An arginine on a loop between a helix and a strand marks the binding site on the target, UPF0234 protein HYT90_04135 from unclassified Candidatus Omnitrophota. The binder is a 119-residue nanobody, numbered sequentially rather than by an antibody scheme. All structures and binding outcomes here are computed, not measured.

Target sequence: MSDAHSFDIVSKVNLQELRNALQQAQKEVATRFDFRGSRAGIAFEESPPVVKLTADQPAQLKGVLDVLQGKMAKRGVPLNAFRWDPPDTLPGGGAKQQGHLQQGLSTEHARDIVATIKALGLKVQPRIDGDAVRVSAKAIDDLQTVIQAVRAKGFPVPLQFENYR

Starting nanobody: QVQLAETGGGLVQPGGARTLSCAASESISSFNSMGWYRQAPGKPRELVAEITSEGSTEYGDSLKGRFTISRDNAANTVNLQMNNLAPEDTALYYCNAKKITPLEYRPYWGQGTQVTVSS

This is the structural model for those sequences.
Amino acid sequence: MSDAHSFDIVSKVNLQELRNALQQAQKEVATRFDFRGSRAGIAFEESPPVVKLTADQPAQLKGVLDVLQGKMAKRGVPLNAFRWDPPDTLPGGGAKQQGHLQQGLSTEHARDIVATIKALGLKVQPRIDGDAVRVSAKAIDDLQTVIQAVRAKGFPVPLQFENYR
Amino acid sequence: QVQLAETGGGLVQPGGARTLSCAASESISSFNSMGWYRQAPGKPRELVAEITSEGSTEYGDSLKGRFTISRDNAANTVNLQMNNLAPEDTALYYCNAKKITPLEYRPYWGQGTQVTVSS
């Protein structure tokens, strides 16, 4: 243990860049000719962190989502930062949809990450530590192999590798 | 909670003029912009005029300079002066207000006021 190297696998979203992307998307929805005369809108609640989209119908709702995701991509906010509920229709016509911000690793995602690492058959020790996974090994090359494998697996949440020791 | 109330609609003869007024339940300076849209039967809603809190204006392409939007801060209204009205101007006219905050874009709409230009 005293000669071991380690890093943490975490899931973080840059909230300032997300707010900037939201503001740019809100401005576009307010001015673009196909949205500006409609109920199209974007709101973000912070506790719990949820994006709420509204529109006149489901096709327009998809357009609003596409605008938001485009601004997120341009600002480097991962699209999988949100888990989207299915769209809903509103009484009296219209559509809405909610996206739930994913911050920190869930127990389920943390367990899946650990299982992926163990399947590599390397001399590494992954463990769940709160909302993160810590990975230890004597060989730095083994830790680099873990990072590549976890990235290649394509988990449905944003991942960062940090706190190297 | 924001309410917009349109007045000034009605029947008008071709070539006539009419002023629409939109009163808001809160200060009109709190909105990023206010404006007018219209919808004729069987047609999509279209921009008529918009004025920003800084006073910049935009008009719909089909109006040929016949309409003027203005703000009246003292009366807390946004007004649409319509001149040389023609049957194609017959529509339901809606007041719109747009508020953008760091967390939200939300449009507000009035119920509309009917303008009918008789042939």

That arginine, target Arg36, forms salt bridges with binder Glu50 and Glu58 in CDR2 and hydrogen bonds with framework Tyr37. CDR3, which includes binder positions 98 to 107, lies along the target's helix and strand. Each step alters the template, meaning the best design so far.

Step 1 puts tyrosine in place of Glu50, a partner of target Arg36, and leucine in place of Glu104, which rests on target Ala43. This binder is predicted to engage the target far less tightly than the template does. No reliable pose emerges. Losing the salt bridge is a plausible cause, but neither substitution is isolated.

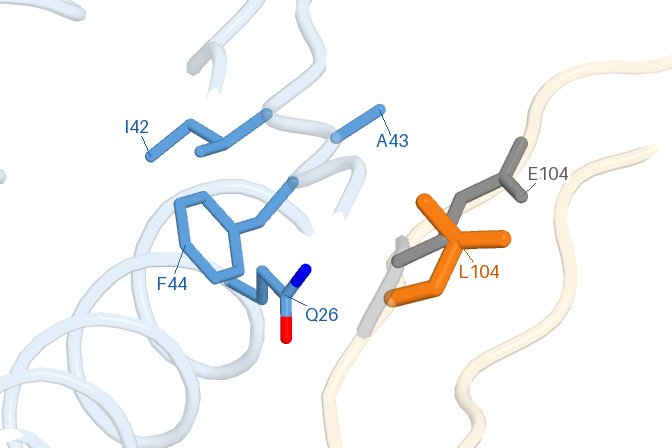
Leucine (orange, new) in place of binder Glu104 (gray, old), with target Gln26, Ile42, Ala43 and Phe44 in blue. The close-ups each come from a single predicted structure, whose polar contacts are dashed; the text goes by what most predictions agree on, which may be fewer bonds.

Step 2 puts serine in place of Leu103, which touches target Glu46, and glutamine in place of Tyr105, which covers target Gln26, Val29, Ala30 and Gly41. Both original residues also make backbone hydrogen bonds to the target's strand. Judged against the template, the variant's modelled hold is far looser. Its placement is uncertain, and the smaller polar side chains probably bury too little surface.

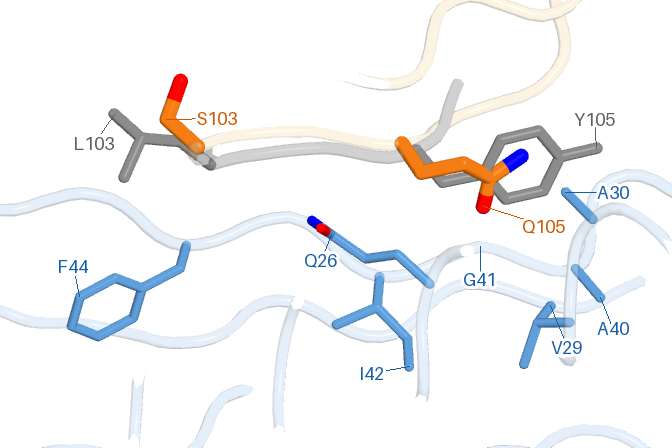
Serine and glutamine in place of binder Leu103 and Tyr105, near target Gln26, Val29, Ala30, Ile42 and Phe44.

Step 3 tries arginine in place of Lys98, which hydrogen-bonds to the backbone of target Ala30 and Arg36, close to the latter's positive charge. Built into the template, the substitution loosens predicted binding. There is no dependable pose to explain why.

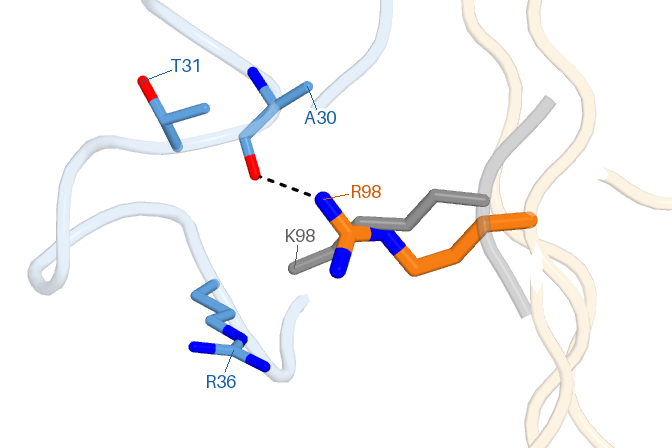
Arginine in place of binder Lys98, beside target Ala30, Thr31 and Arg36.

Step 4 combines tyrosine in place of Glu50, at target Arg36, with aspartate in place of Glu104, at target Ala43. The resulting binder is expected to engage far less tightly than the template, and it cannot be placed with confidence. Tyr50 is shared with step 1, which casts suspicion on the missing salt bridge without proving it responsible.

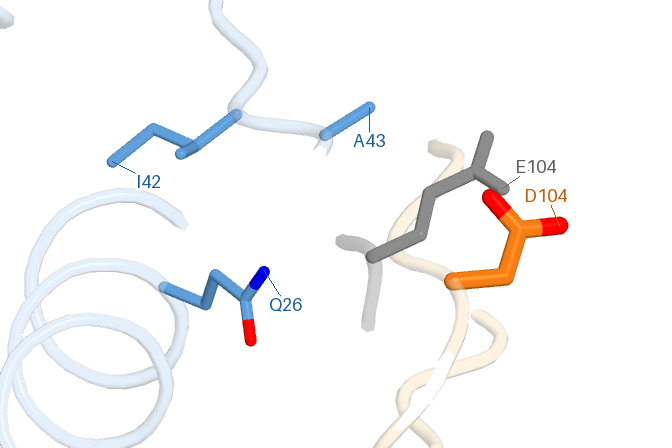
Aspartate in place of binder Glu104, overlaid on the earlier pose with target Gln26, Ile42 and Ala43.

Step 5 introduces glutamine in place of Thr101, which only grazes target Gln26. The computed hold is firmer, and this variant becomes the template. Gln101 also makes little contact, so the benefit seems indirect. Binder Ile100 now rests on target Ala30, while binder Lys98 trades its hydrogen bond to Ala30 for packing against Ala30 and Arg36.

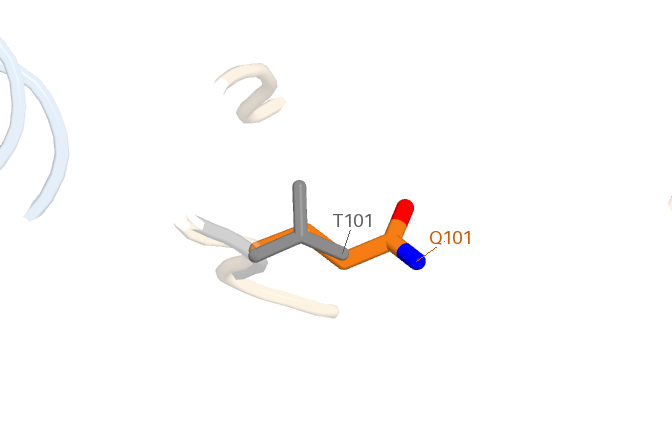
Glutamine in place of binder Thr101, with no target residue near enough to draw.

Step 6 tests tyrosine in place of Leu103, which touches target Glu46 and pairs with the backbone of target Phe44. The substitution loosens modelled binding. The tyrosine keeps the backbone pairing, contacts target Arg19 and Phe44, and hydrogen-bonds to Arg19, but leaves Glu46. These contacts do not readily explain the decline.

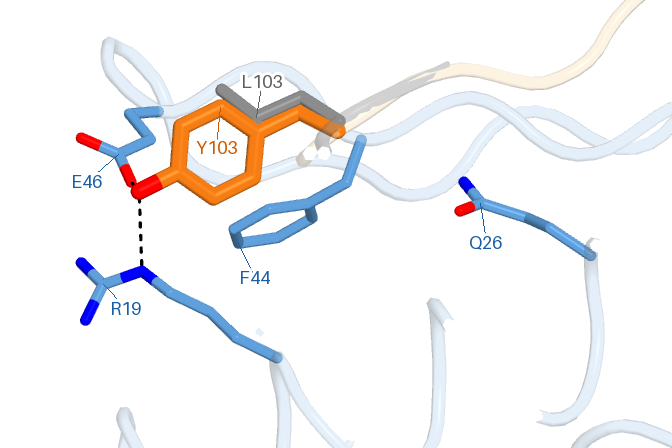
Tyrosine in place of binder Leu103, among target Arg19, Gln26, Phe44 and Glu46.

Step 7 returns to arginine in place of Lys98, which now lies against target Ala30 and Arg36 and bonds to the Arg36 backbone. This binder is predicted to engage less tightly than the template. Arg98 keeps that bond but sits near the charge of Arg36, and binder Tyr37 loses a hydrogen bond to Arg36. Repulsion may be unsettling the target arginine in this setting.

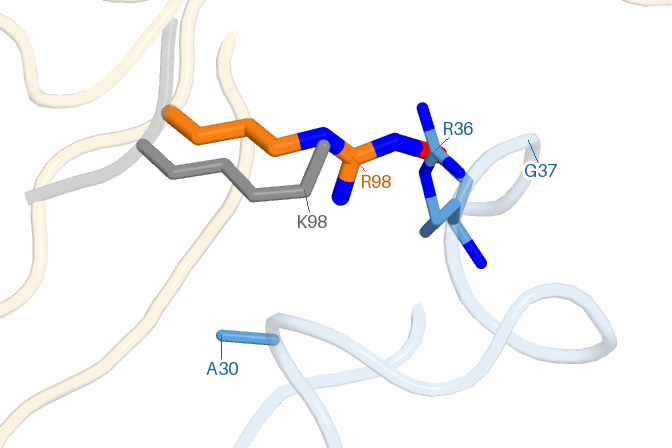
Arginine in place of binder Lys98, with target Ala30, Arg36 and Gly37.

Step 8 pairs arginine in place of Lys98, beside target Ala30 and Arg36, with threonine in place of Glu104, on target Ala43. Against the template, the expected hold is looser. Thr104 still touches Ala43. Arg98 bonds to the Ala30 backbone but again presses on Arg36, which loses its contacts with binder Tyr37, suggesting the same charge conflict.

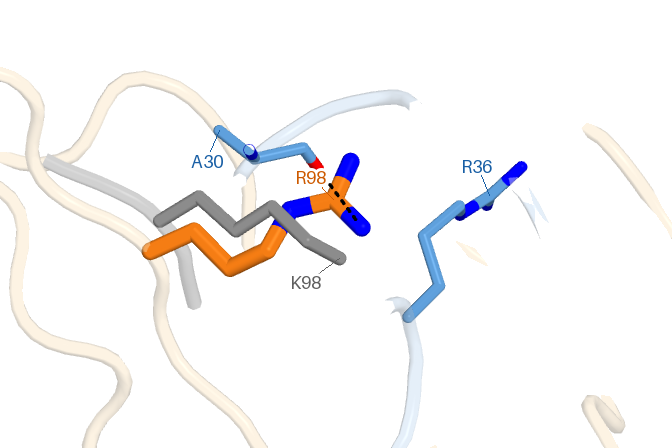
Arginine in place of binder Lys98, next to target Ala30 and Arg36.

Step 9 puts methionine in place of Ile100, which leans on target Lys27 and Ala30. The substitution greatly loosens predicted binding and leaves no trustworthy pose. Branched isoleucine may support the shape of CDR3 in a way that flexible methionine cannot.

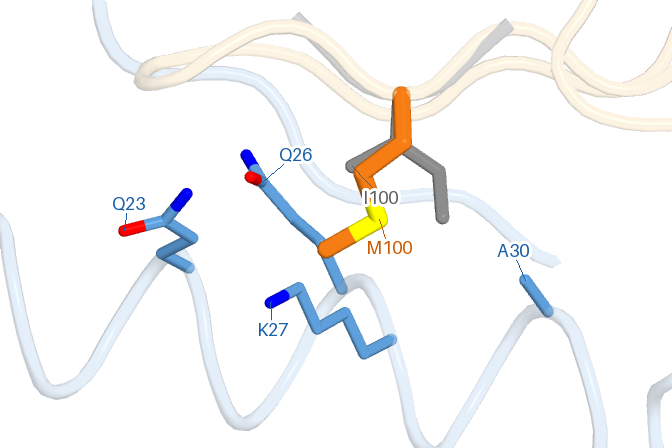
Methionine in place of binder Ile100, overlaid on the earlier pose with target Gln23, Gln26, Lys27 and Ala30.

Step 10 tries leucine in place of Tyr105, which spans target Gln26, Val29, Ala30 and Gly41. The leucine-bearing binder is computed to engage far less tightly than the template. Its position is unresolved, but the result suggests that hydrophobicity alone cannot replace the broad ring.

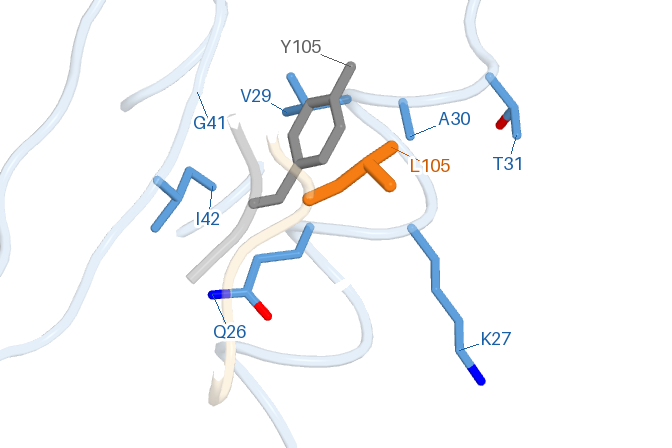
Leucine in place of binder Tyr105, overlaid on the earlier pose near target Gln26, Val29, Ala30 and Ile42.

Step 11 puts lysine in place of Tyr105, over the same patch. The modelled hold is far looser than the template's, again without a credible pose. A flexible, charged chain is probably a poor match for this largely nonpolar surface.

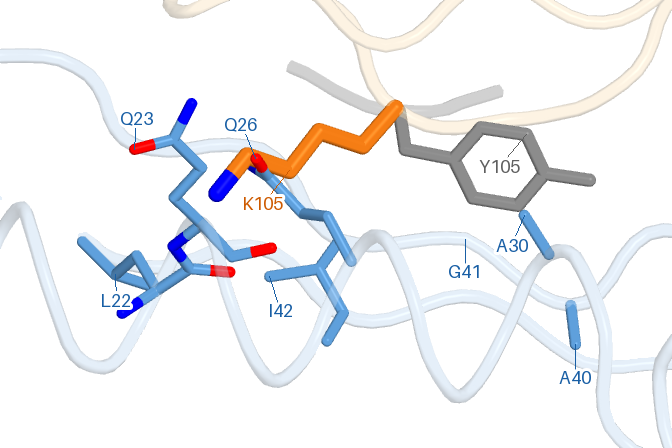
Lysine in place of binder Tyr105, overlaid on the earlier pose near target Gln26, Ala30, Gly41 and Ile42.

Step 12 introduces phenylalanine in place of Leu103, the neighbour of target Phe44 and Glu46. In the template, this substitution loosens computed binding. The ring touches target Arg19, Phe44 and Glu46, and the backbone pairing survives, so the contacts offer no clear reason.

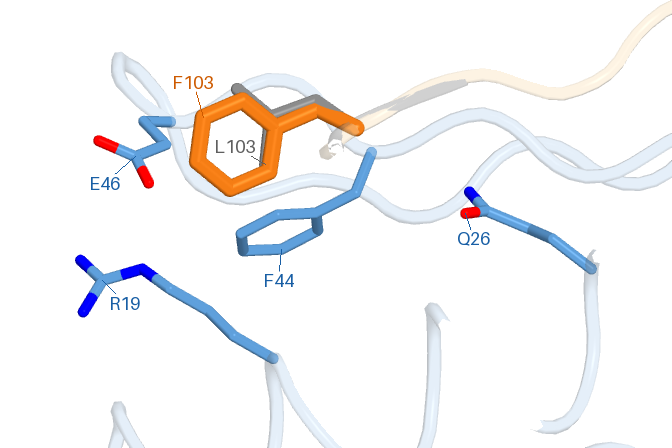
Phenylalanine in place of binder Leu103, among target Arg19, Gln26, Phe44 and Glu46.

Step 13 combines tyrosine in place of Leu103, at target Phe44 and Glu46, with threonine in place of Glu104, at target Ala43. This binder is predicted to engage more tightly than the template, and both substitutions carry forward. Tyr103 lies against target Arg19, Leu22, Gln23 and Phe44, while Thr104 keeps Ala43 and hydrogen-bonds to the Phe44 backbone. The backbone of binder Gln101 gains a bond to target Gln26, although binder Tyr37 and Lys98 lose theirs to the Arg36 backbone. Comparison with step 6 shows that the tyrosine's benefit depends on the change at 104, perhaps because threonine secures the strand while the ring turns toward the helix.

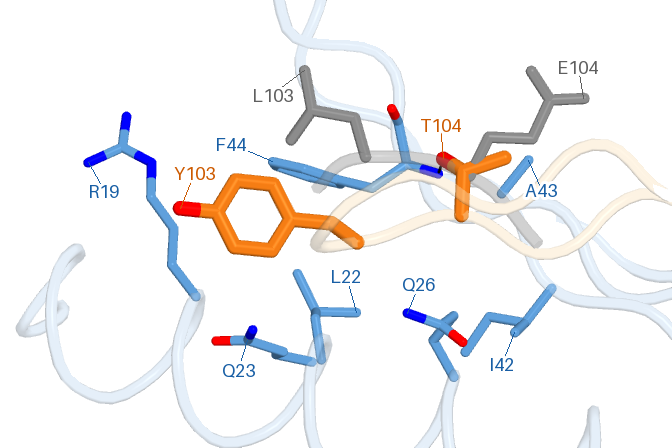
Tyrosine and threonine in place of binder Leu103 and Glu104, with target Arg19, Leu22, Gln23, Ala43 and Phe44.

Step 14 puts arginine in place of Lys98, which in this template sits near the like charge of target Arg36. The variant's computed hold is firmer, and it becomes the template. Arg98 bonds to the target Ala30 backbone, and binder Arg106 gains a salt bridge to target Glu45, though binder Tyr103 and Tyr105 shed some packing. Unlike in steps 7 and 8, the arginine does not crowd Arg36, and the lysine had little left to lose, which may explain the reversal.

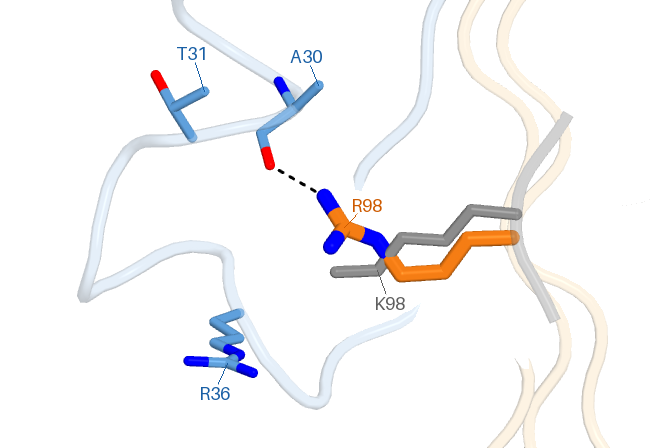
Arginine in place of binder Lys98, near target Ala30, Thr31 and Arg36.

Step 15 tries aspartate in place of Glu50, paired with target Arg36, and leucine in place of Thr104, which touches target Ala43 and bonds to Gln26 and Phe44. Together the substitutions greatly loosen predicted binding. The shorter Asp50 hardly reaches Arg36, Leu104 retains only the Ala43 contact, and the salt bridge to target Glu45 disappears. Either the shortened acid or the missing hydroxyl could be responsible.

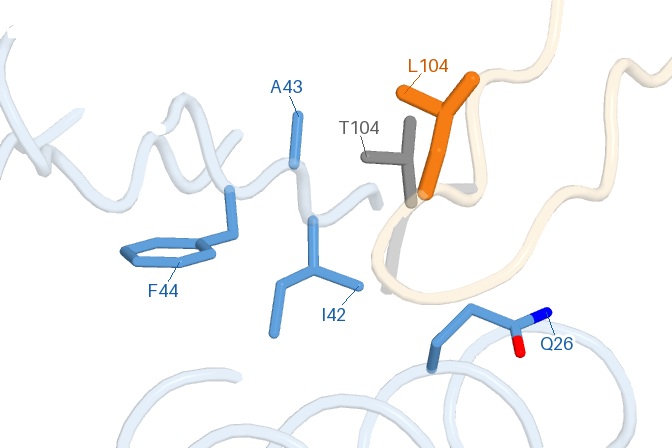
Leucine in place of binder Thr104, with target Gln26, Ile42, Ala43 and Phe44.

Step 16 puts methionine in place of Ile100, which now just brushes target Gln26 and Ala30. This binder is expected to engage far less tightly than the template. Met100 finds no consistent contact and the pose shifts, breaking bonds from binder Tyr37, Tyr103 and Arg106 to target Arg36, Phe44 and Glu45, respectively. This again suggests that isoleucine shapes the loop.

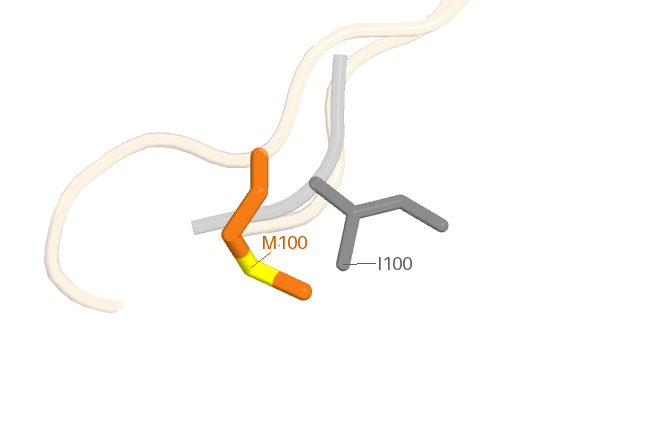
Methionine in place of binder Ile100, with the old binder overlaid on the new pose and no target residue near enough to draw.

The best design is that of step 14, carrying Arg98, Gln101, Tyr103 and Thr104. It is predicted to bind far more tightly than the starting nanobody, with a confidently modelled interface.

Final nanobody: QVQLAETGGGLVQPGGARTLSCAASESISSFNSMGWYRQAPGKPRELVAEITSEGSTEYGDSLKGRFTISRDNAANTVNLQMNNLAPEDTALYYCNARKIQPYTYRPYWGQGTQVTVSS

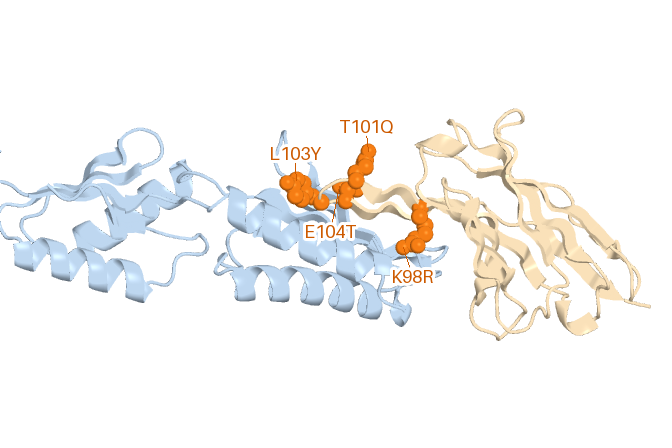
The final complex, with the target pale blue, the binder pale orange and side chains that differ from the start as orange spheres.

The predictions favor a binder that surrounds target Arg36 with Tyr37 and glutamates at 50 and 58, while Pro107 and Trp109 cover the adjoining target loop. CDR3 should pair with the target's strand and offer tyrosine at 105 to target Val29 and Ala30. Tyrosine at 103 is favored against the helix when threonine at 104 bonds to the strand. Isoleucine at 100 and glutamine at 101 are preferred despite little side-chain contact, and Arg106 complements target Glu45. Arginine at 98 is favored only once Tyr103 and Thr104 are both present. The predictions argue against crowding target Arg36 with positive charge, removing the ring at 105, placing methionine at 100 or adding an aromatic at 103 alone. Replacing Glu50 also looks unfavorable, though it is tested only alongside changes at 104.